A binder for this site on sarcosine oxidase from an unclassified Bradyrhizobium has to deal with a chemically mixed surface. Aromatic and aliphatic side chains lie among acids, bases and hydroxyl groups, so covering the nonpolar parts risks taking water away from polar groups that then need new partners. The structures here are predictions, and each effect comes from comparing modelled interfaces, with nothing measured in the laboratory.

Target sequence: MALSSIEIFNLSFLPRSGFKGGGTLSAMQARGLTFENQPNRAFRQDDGTLCLVLAATEVFLLGSLGGNNTRLEELETTWHIEDAKGSYLMPRCHTHAWFALEGDRVPEMLAKLCAVDFRPSVFGDLSIAQTSVARLNSIVLRADLEKRRIYHLLADSTCSSYMLACLKDAAEEFGGRVKDAERLLS

Starting design, a minibinder of 91 residues: GFDFDDFDFFDDDDFDFEEFIEEFEEFGRQVVPPKDERYRRQWVLNLRESREDDDDILRFFAKQFLKFLLDQAKNNPEARRQLRKLLRQFD

Modelled complex:
């Protein structure tokens, strides 16, 4: 009998973006993002944006849960490919769905869908796994909200309904429910 | 409507860039709402700029553009079916 329920949040209304190419890390630092060249690590920005370093040549940017996304939008709207041929802007809002998972037993739930071990003892805050989840190429990130342990899942938006159905099915034995994103943000 | 079944950008050794751009840019203008037009323009720009450099990155961006268009075509089941069929050819 589970003592706490898993909650599933659809965060696909929040902005997401990315950049790819050999010059990406230099270009992002020149644009004011702070991070290290540590693939599969995420870095919190001062405005609440998360910079996911997926590779030496690729970043994925997640919008702030707190709602201040002015800098992320400016990164997209003021970027000029002619000046940064080594880094291509990849808007992610319509290519990647974004879900968040909360609950003490989320690692057990994810074990039903993914071979990576997400237990907090081995998968620390701001760690990234690029792996298959429910047979879909996915990005799983742990990014805690203070004391709340939160796992984020980014997956092909064209399979968003399938992924959500898989998440709901996997969470059922743990009392899992899809919740309004407002509950996560409060 | 659109018929993508005979689209030949997987012919032999060459991606047929101009045919791809013409067909899917025109389709994109029909299904992408004004608020998302900047995303369509960015993906087209990525395709045009990467064309001169690397066939692998061009094919990657073509796949991403198709995924974007598939997401935008929520109210056109026949186009979605054809886009999914085409997208599987990139696997």
């Amino acid at each position: 009998m589970a003592l706490s329920s898993i909650e599933i949040f659809n965060l696909s209304f929040l902005p997401r973006s990315g950049f790819k190419g050999g010059g990406t890390l230099s270009a992002m630092q020149a644009r004011g993002l702070t991070f290290e060249n540590q693939p599969n690590r995420a870095f919190r920005q001062d405005d609440g944006t998360l910079c996911l370093v997926l590779a030496a040549t690729e970043v994925f940017l997640l919008g702030s849960l707190g709602g201040n996304n002015t800098r992320l939008e400016e990164l997209e709207t003021t970027w000029h490919i002619e000046d940064a041929k080594g880094s291509y802007l990849m808007p992610r809002c319509h290519t990647h769905a974004w879900f968040a998972l909360e609950g003490d037993r989320v690692p057990e739930m994810l074990a039903k869908l993914c071979a990576v071990d997400f237990r907090p003892s081995v998968f620390g805050d701001l760690s990234i796994a690029q792996t298959s989840v429910a047979r879909l190429n996915s990005i799983v990130l742990r990014a805690d909200l203070e004391k709340r342990r939160i796992y984020h899942l980014l997956a092909d938006s064209t399979c968003s309904s399938y992924m959500l159905a898989c998440l709901k099915d996997a969470a059922e034995e743990f009392g899992g429910r899809v919740k309004d994103a407002e509950r996560l943000l409060s | 409507g659109f018929d993508f079944d005979d689209f030949d950008f997987f012919d032999d050794d060459d991606f047929d860039f101009e045919e791809f751009i013409e067909e899917f840019e025109e389709f994109g203008r029909q299904v992408v709402p004004p608020k998302d037009e900047r995303y369509r323009r960015q993906w087209v720009l990525n395709l045009r700029e990467s064309r001169e450099d690397d066939d692998d990155i061009l094919r990657f961006f073509a796949k991403q553009f198709l995924k974007f268009l598939l997401d935008q075509a929520k109210n056109n089941p026949e186009a979605r079916r054809q886009l999914r069929k085409l997208l599987r050819q990139f696997d």

The binder meets the target mainly through its second helix (interface positions 38 to 53) and third helix (57 to 72). Each trial is made on the reference, meaning the best design so far, which is initially the starting design.

Trial 1 combines Asp36Tyr, Ser50Gln and Asp53Tyr, and is predicted to bind far worse. In the reference, the binder's loop residue Asp36 hydrogen-bonds to the target's His94, while Ser50 and Asp53 on the second helix meet the target's Tyr88, the aspartate through a hydrogen bond. Larger side chains may crowd both rings. The variant cannot be placed reliably on the target, however, so its contacts are unknown.

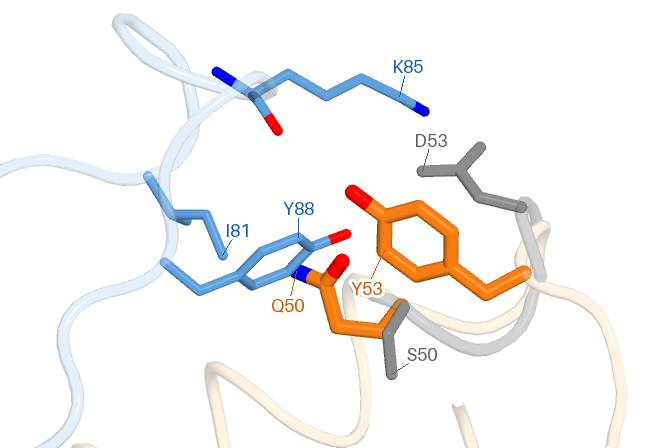
Asp53Tyr and Ser50Gln overlaid on the reference pose near target Ile81, Lys85 and Tyr88, with old side chains gray, new ones orange and target residues blue. The close-ups each come from a single predicted structure, whose polar contacts are dashed; the discussion ignores those that don't recur across predictions.

In trial 2, Asn46Asp and Ile57Leu make predicted binding much weaker, with no dependable pose. Both original residues rest against the target's Tyr88, and Asn46 also hydrogen-bonds to the backbone of the target's Leu89. Aspartate has a similar shape but lacks the amide's hydrogen-bond donor and adds a charge, a plausible cost that this pair cannot isolate.

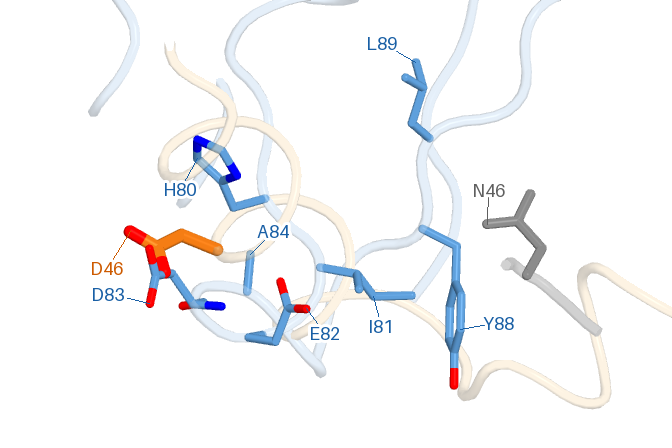
Asn46Asp overlaid on the reference pose near target Tyr88 and Leu89.

Trial 3 introduces Gln42Arg, Phe60Met and Lys67Arg, and the predicted effect is strongly negative. The binder's Gln42 lies against the target's Leu89 and Pro91, Phe60 covers Lys20 and Met90, and Lys67 forms a salt bridge with Asp156. Arginine at 42 would bring charge to a nonpolar patch, whereas at 67 it preserves the existing charge. With the docking uncertain, the cause stays open.

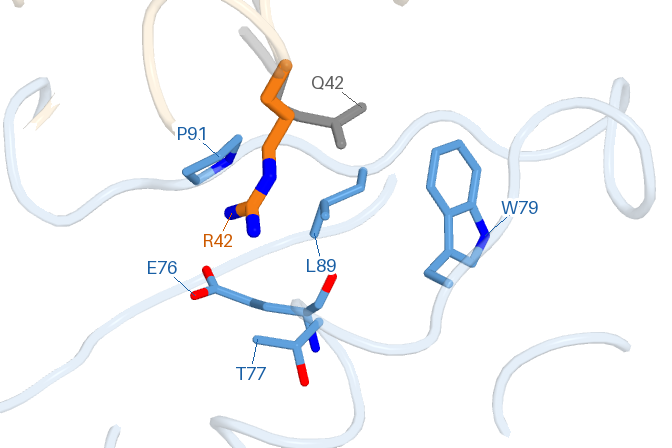
Gln42Arg overlaid on the reference pose near target Trp79, Leu89 and Pro91.

Asp53Glu and Phe61Tyr, in trial 4, are predicted to destabilize the complex greatly, leaving its arrangement unclear. Both look conservative. Yet a longer acid at 53 could misalign the hydrogen bond to the target's Tyr88, and a hydroxyl added to the binder's Phe61 might find no partner where that ring nestles against Tyr88 and Met90.

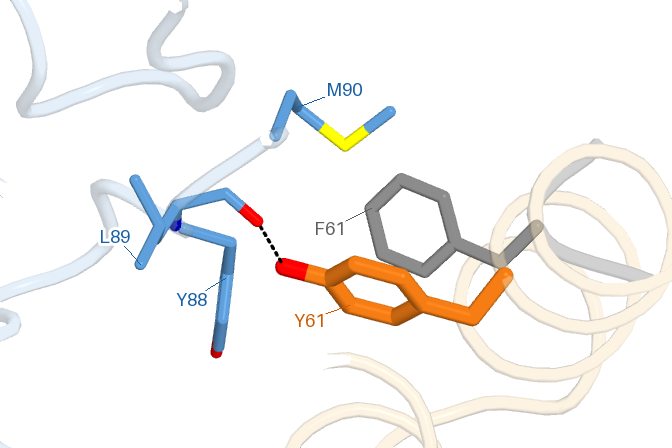
Phe61Tyr with target Tyr88, Leu89 and Met90.

With Leu45Tyr and Glu49Asp in trial 5, predicted affinity decreases sharply. The binder's Leu45 and Glu49 both lean on the target's Ile81, and Glu49 also reaches Tyr88. Tyrosine may fit poorly in place of leucine, and aspartate offers less carbon chain for packing, though there is no trustworthy pose to check either idea.

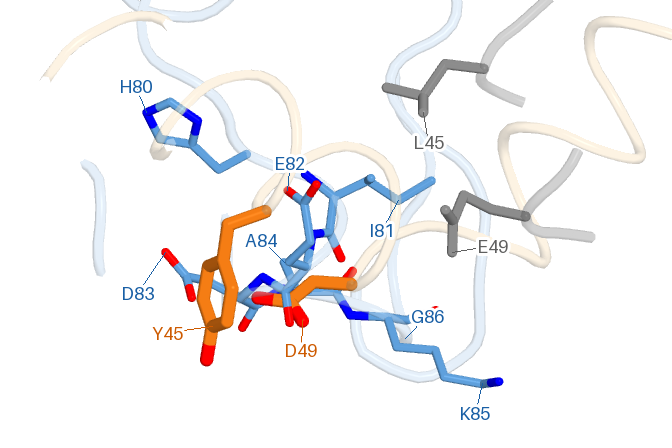
Glu49Asp and Leu45Tyr overlaid on the reference pose near target Ile81, Ala84 and Lys85.

Trial 6 pairs Glu49Ser with Phe61Ala and is predicted to bind much worse. Both mutations shorten binder side chains that flank the target's Tyr88, one also touching Ile81 and the other Met90. The position of this variant is unresolved, but a loss of buried surface is a reasonable inference.

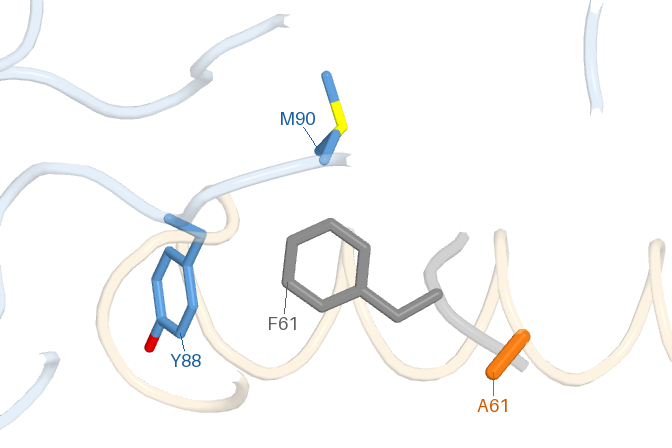
Phe61Ala overlaid on the reference pose beside target Tyr88 and Met90.

For Arg38Asn and Ser50Trp in trial 7, the predicted effect is large and negative, and no credible docking emerges. Neutral asparagine cannot reproduce the salt bridge from the binder's Arg38 to the target's Glu76. Tryptophan, meanwhile, needs far more room than the serine beside the target's Tyr88. Either could account for the loss.

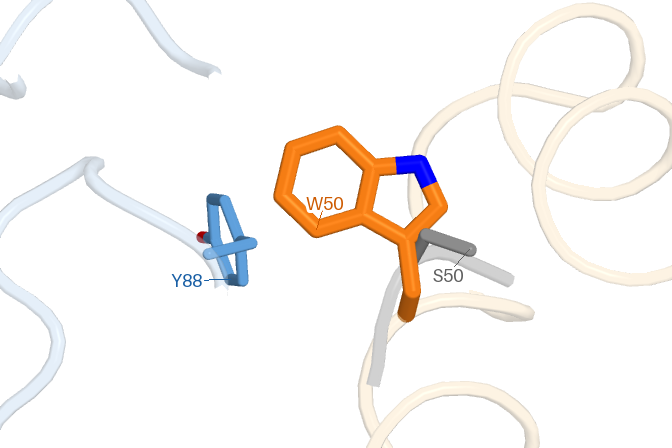
Ser50Trp with target Tyr88.

Trial 8 makes Phe60Trp and Gln64Leu on the third helix, and predicted binding is far weaker. Leucine cannot supply the hydrogen bond that the binder's Gln64 makes to the target's Arg92, and tryptophan enlarges the ring lying over Lys20 and Met90. The pose is too doubtful to show which matters.

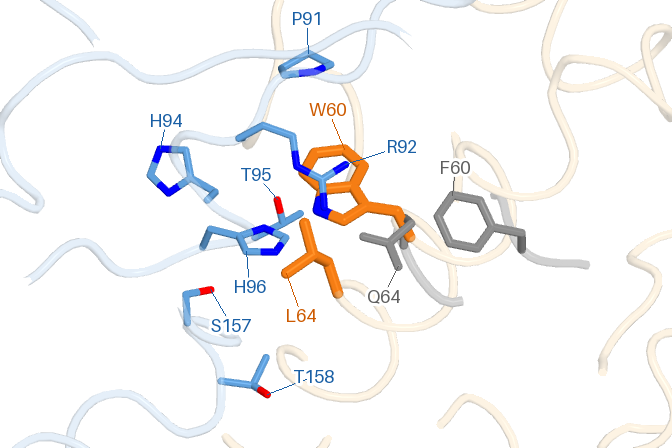
Phe60Trp and Gln64Leu overlaid on the reference pose near target Pro91, Arg92 and His94.

Tyr39Ala, Glu49Arg and Asp71Glu together, in trial 9, are predicted to destabilize the complex severely. The first removes a ring that covers the target's Pro91 and His94, the second reverses a charge beside Ile81 and Tyr88, and the third lengthens an acid hydrogen-bonded to His94. The histidine could thus lose both packing and polar support, although the new contacts cannot be determined.

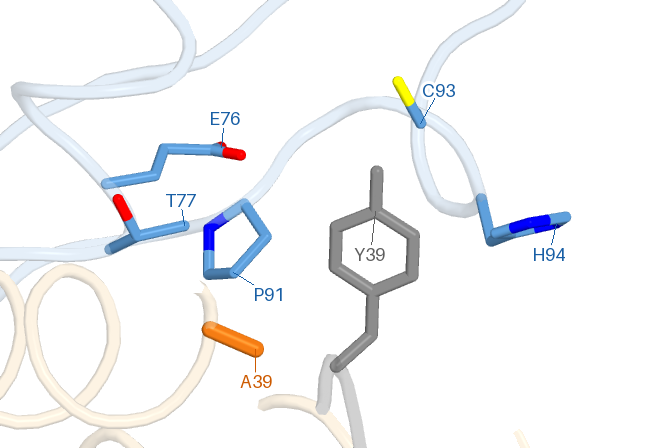
Tyr39Ala overlaid on the reference pose near target Pro91 and His94.

In trial 10, Glu49Ile and Asp53Trp bring a steep decrease in predicted affinity, without a settled pose. Hydrophobic residues might seem suited to the target's Ile81 and Tyr88. However, tryptophan gives up the carboxylate that hydrogen-bonds to Tyr88, and branched isoleucine may not follow the path of the flexible glutamate.

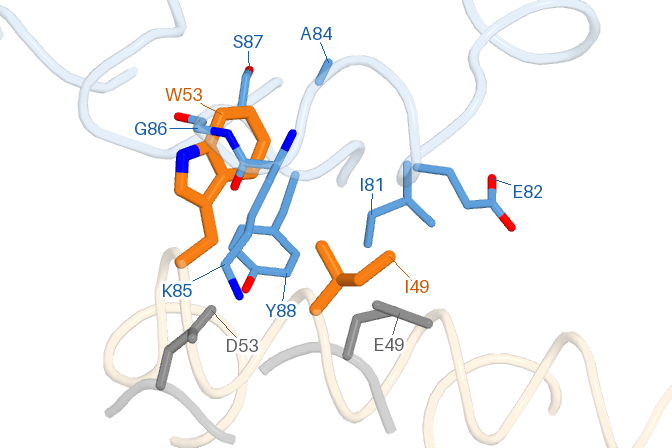
Glu49Ile and Asp53Trp overlaid on the reference pose near target Ile81, Ala84 and Tyr88.

Trial 11, Lys67Val with Leu70Ala, is predicted to bind far worse and cannot be docked with certainty. On the third helix, valine forfeits the salt bridge to the target's Asp156, and alanine offers less surface to the target's Thr158. Trimming both together may leave this edge of the interface with too little support.

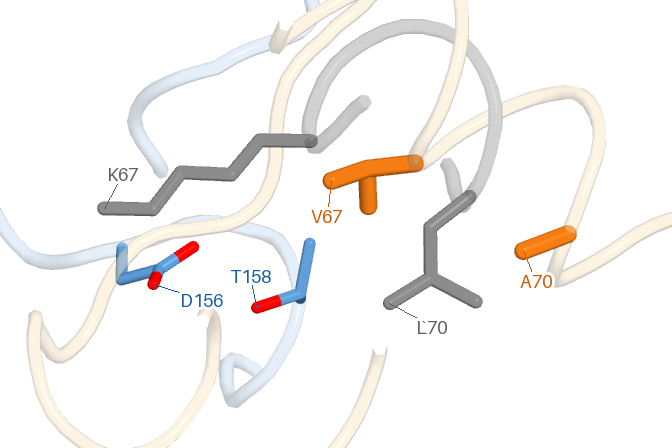
Lys67Val and Leu70Ala overlaid on the reference pose beside target Asp156 and Thr158.

Asp36Pro, Phe60Val and Phe68Ala make up trial 12, whose predicted effect is heavily negative. Proline lacks the group through which the binder's Asp36 bonds to the target's His94, and alanine removes a ring resting on that same histidine. Valine offers little reach toward the target's Lys20 and Met90. These are only candidate causes, since the binding mode is undefined.

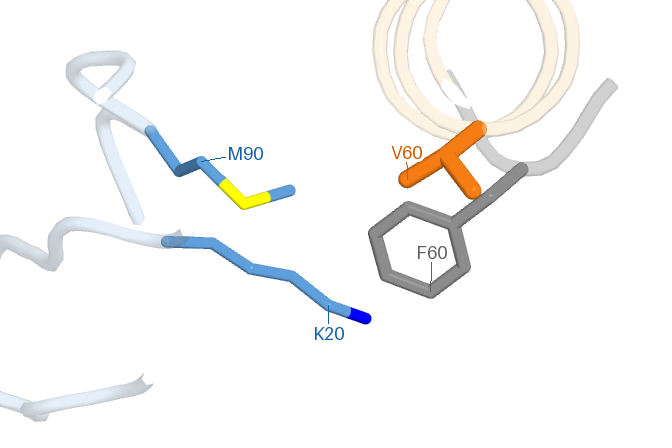
Phe60Val with target Lys20 and Met90.

Trial 13 tries Leu45Met and Phe68Leu, and predicted binding becomes much weaker. Both positions stay hydrophobic, the first facing the target's Ile81 and the second His94. Shape, or a flat ring beside the histidine, may matter more than hydrophobicity alone. With no reliable pose, the contacts do not explain so large a loss.

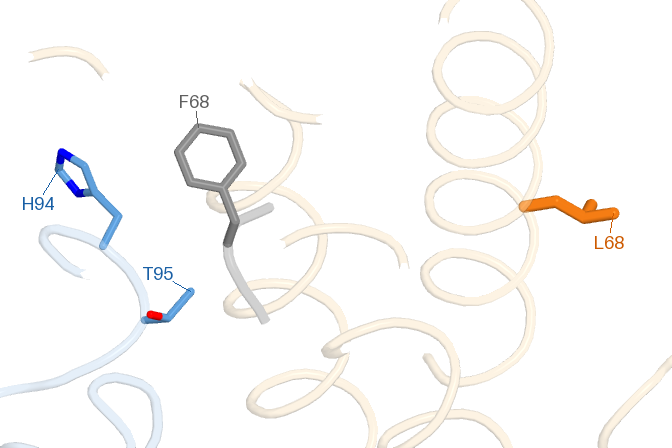
Phe68Leu overlaid on the reference pose beside target His94 and Thr95.

In trial 14, Tyr39Arg, Asp53Tyr and Phe68Leu are predicted to destabilize the complex markedly. The binder loses aromatic rings that flank the target's His94, along with the acid that bonds to Tyr88. The placement is again uncertain, and because Asp53Tyr and Phe68Leu each appear only alongside other mutations, neither can be blamed individually.

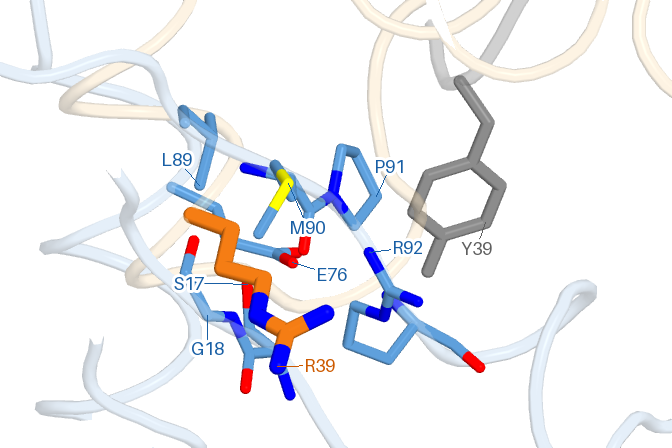
Tyr39Arg overlaid on the reference pose near target Glu76, Pro91 and Arg92.

Glu49Pro, Leu70Phe and Asp71Val, in trial 15, decrease predicted affinity greatly and leave the docking unresolved. Proline has no backbone amide hydrogen and could distort the second helix where it meets the target's Ile81 and Tyr88. Valine cannot keep the hydrogen bond from Asp71 to the target's His94, and phenylalanine adds bulk beside Thr158.

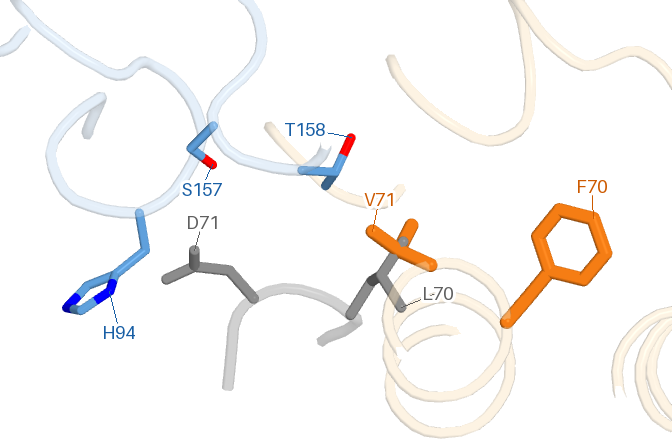
Asp71Val and Leu70Phe overlaid on the reference pose near target His94, Ser157 and Thr158.

Trial 16 combines Gly1Ser, Ile57Leu and Phe60Glu, and is predicted to bind better. The binder's Glu60 gives up the phenylalanine's contact with the target's Met90 but still lies along Lys20, now forming a salt bridge with it. Leu57 keeps the packing against Tyr88 and also reaches Lys20, while position 1 makes no lasting target contact before or after. Elsewhere, the binder's Arg38 gains contact with the target's Thr77, and Asp71 gains a hydrogen bond to Ser157.

Charge pairing is a plausible reason for the gain, since the methionine, tryptophan and valine tried at 60 cannot provide it, but no variant isolates Phe60Glu. Ile57Leu is evidently tolerated here, which points toward Asn46Asp as the problem in trial 2. All three mutations are carried into the new reference.

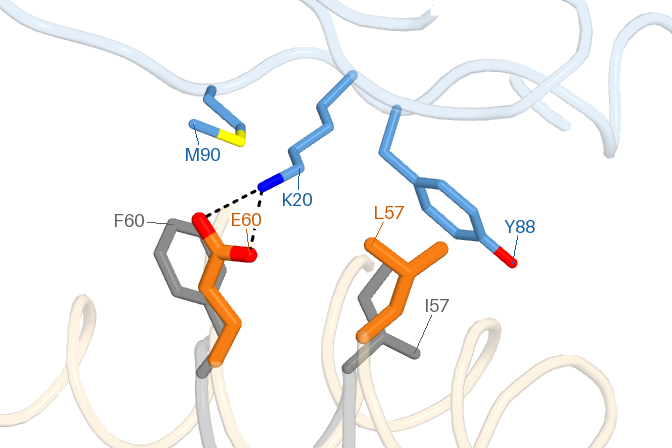
Phe60Glu and Ile57Leu with target Lys20, Tyr88 and Met90.

With Phe7Leu and Leu70Lys in trial 17, predicted binding is stronger. Position 7 lies in a loop and has no consistent contact with the target in either form. The binder's Lys70 retains the packing against the target's Thr158 and adds a hydrogen bond to it. A carbon chain ending in an amine may suit threonine's methyl and hydroxyl groups in a way that leucine, alanine and phenylalanine cannot, though Phe7Leu could contribute indirectly.

The binder's Gln42 and Leu45 also gain contact with the target's Trp79, while the Arg38 contact with Thr77 and the Lys67 salt bridge to Asp156 disappear. Both mutations are kept, and this design becomes the reference.

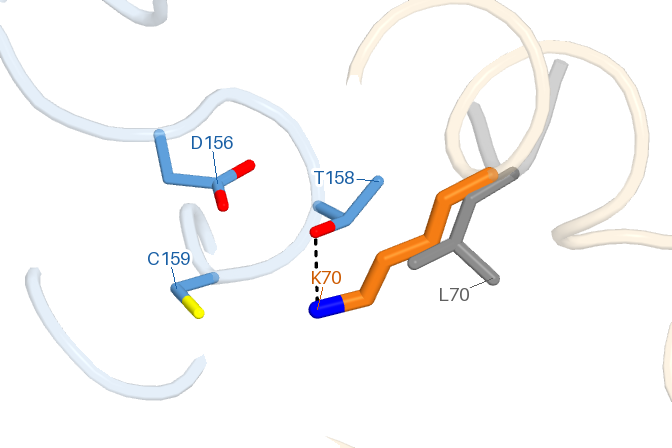
Leu70Lys with target Asp156, Thr158 and Cys159.

Trial 18 makes Lys67Val and Gln89Lys, and predicted affinity is essentially unchanged. In this reference, the binder's Lys67 only grazes the target's His94, Thr95, Asp156 and Thr158, and valine instead settles against Thr95 and Asp156. Binder position 89, on the fourth helix, has no persistent target contact either way, while the binder's Phe4 gains one with the target's Leu136. Unlike in trial 11, there is no salt bridge at 67 to lose, which may explain the tolerance, although the accompanying mutations also differ. Neither mutation is carried forward.

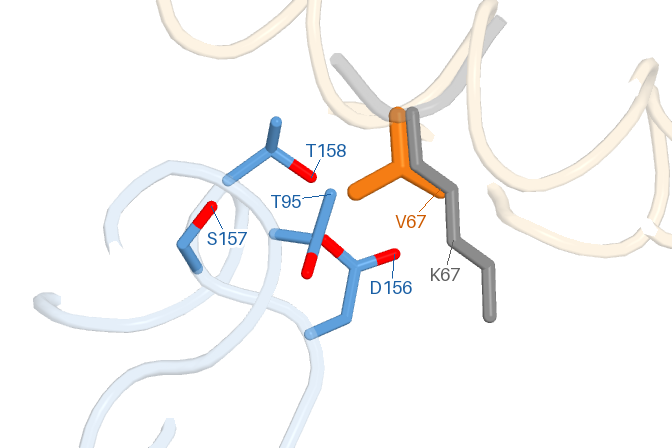
Lys67Val with target Thr95, Asp156, Ser157 and Thr158.

The best design overall is the one from trial 17, carrying Gly1Ser, Phe7Leu, Ile57Leu, Phe60Glu and Leu70Lys. It is predicted to bind better than the starting design, and its interface is modelled with confidence.

Final sequence: SFDFDDLDFFDDDDFDFEEFIEEFEEFGRQVVPPKDERYRRQWVLNLRESREDDDDLLREFAKQFLKFLKDQAKNNPEARRQLRKLLRQFD

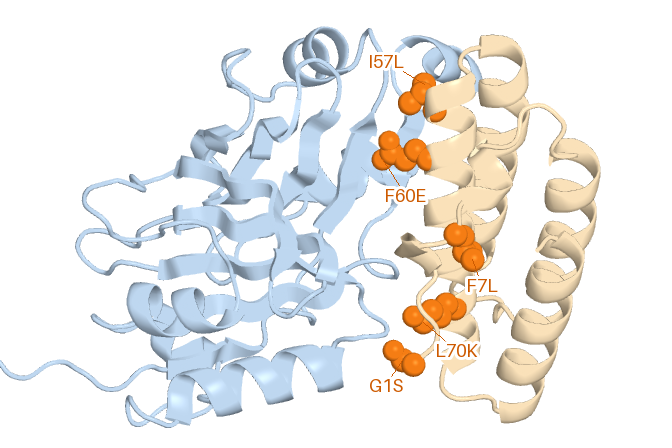
The whole final complex, with the target pale blue, the binder pale orange and side chains that differ from the start shown as orange spheres.

The predictions favor a binder that encloses the target's Tyr88 and His94 with both packing and hydrogen bonds. Around Tyr88, that means Asn46, which also bonds to the Leu89 backbone, Glu49, a small Ser50, a short acid at 53, and hydrophobic Leu57 and Phe61. Around His94, it means aromatic Tyr39 and Phe68 with polar Asp36, Asp71 and Gln72. The binder's Gln42, Trp43 and Leu45 cover the nonpolar surface of the target's Trp79, Ile81 and Leu89 to Pro91, while Arg38 pairs with the target's Glu76 and Gln64 bonds to Arg92.

At the edges, the predictions favor an acid at binder position 60 facing Lys20, despite the like charge of the target's nearby Glu58, and a lysine at 70 facing Thr158. Position 67 appears more forgiving once Lys70 is present. They disfavor combinations that add bulk around Tyr88, strip rings or hydrogen-bond partners from His94, or put proline in the second helix, and even conservative swaps near the two rings fare poorly. Since every trial changes several residues, these preferences are firmer for groups of positions than for any single one.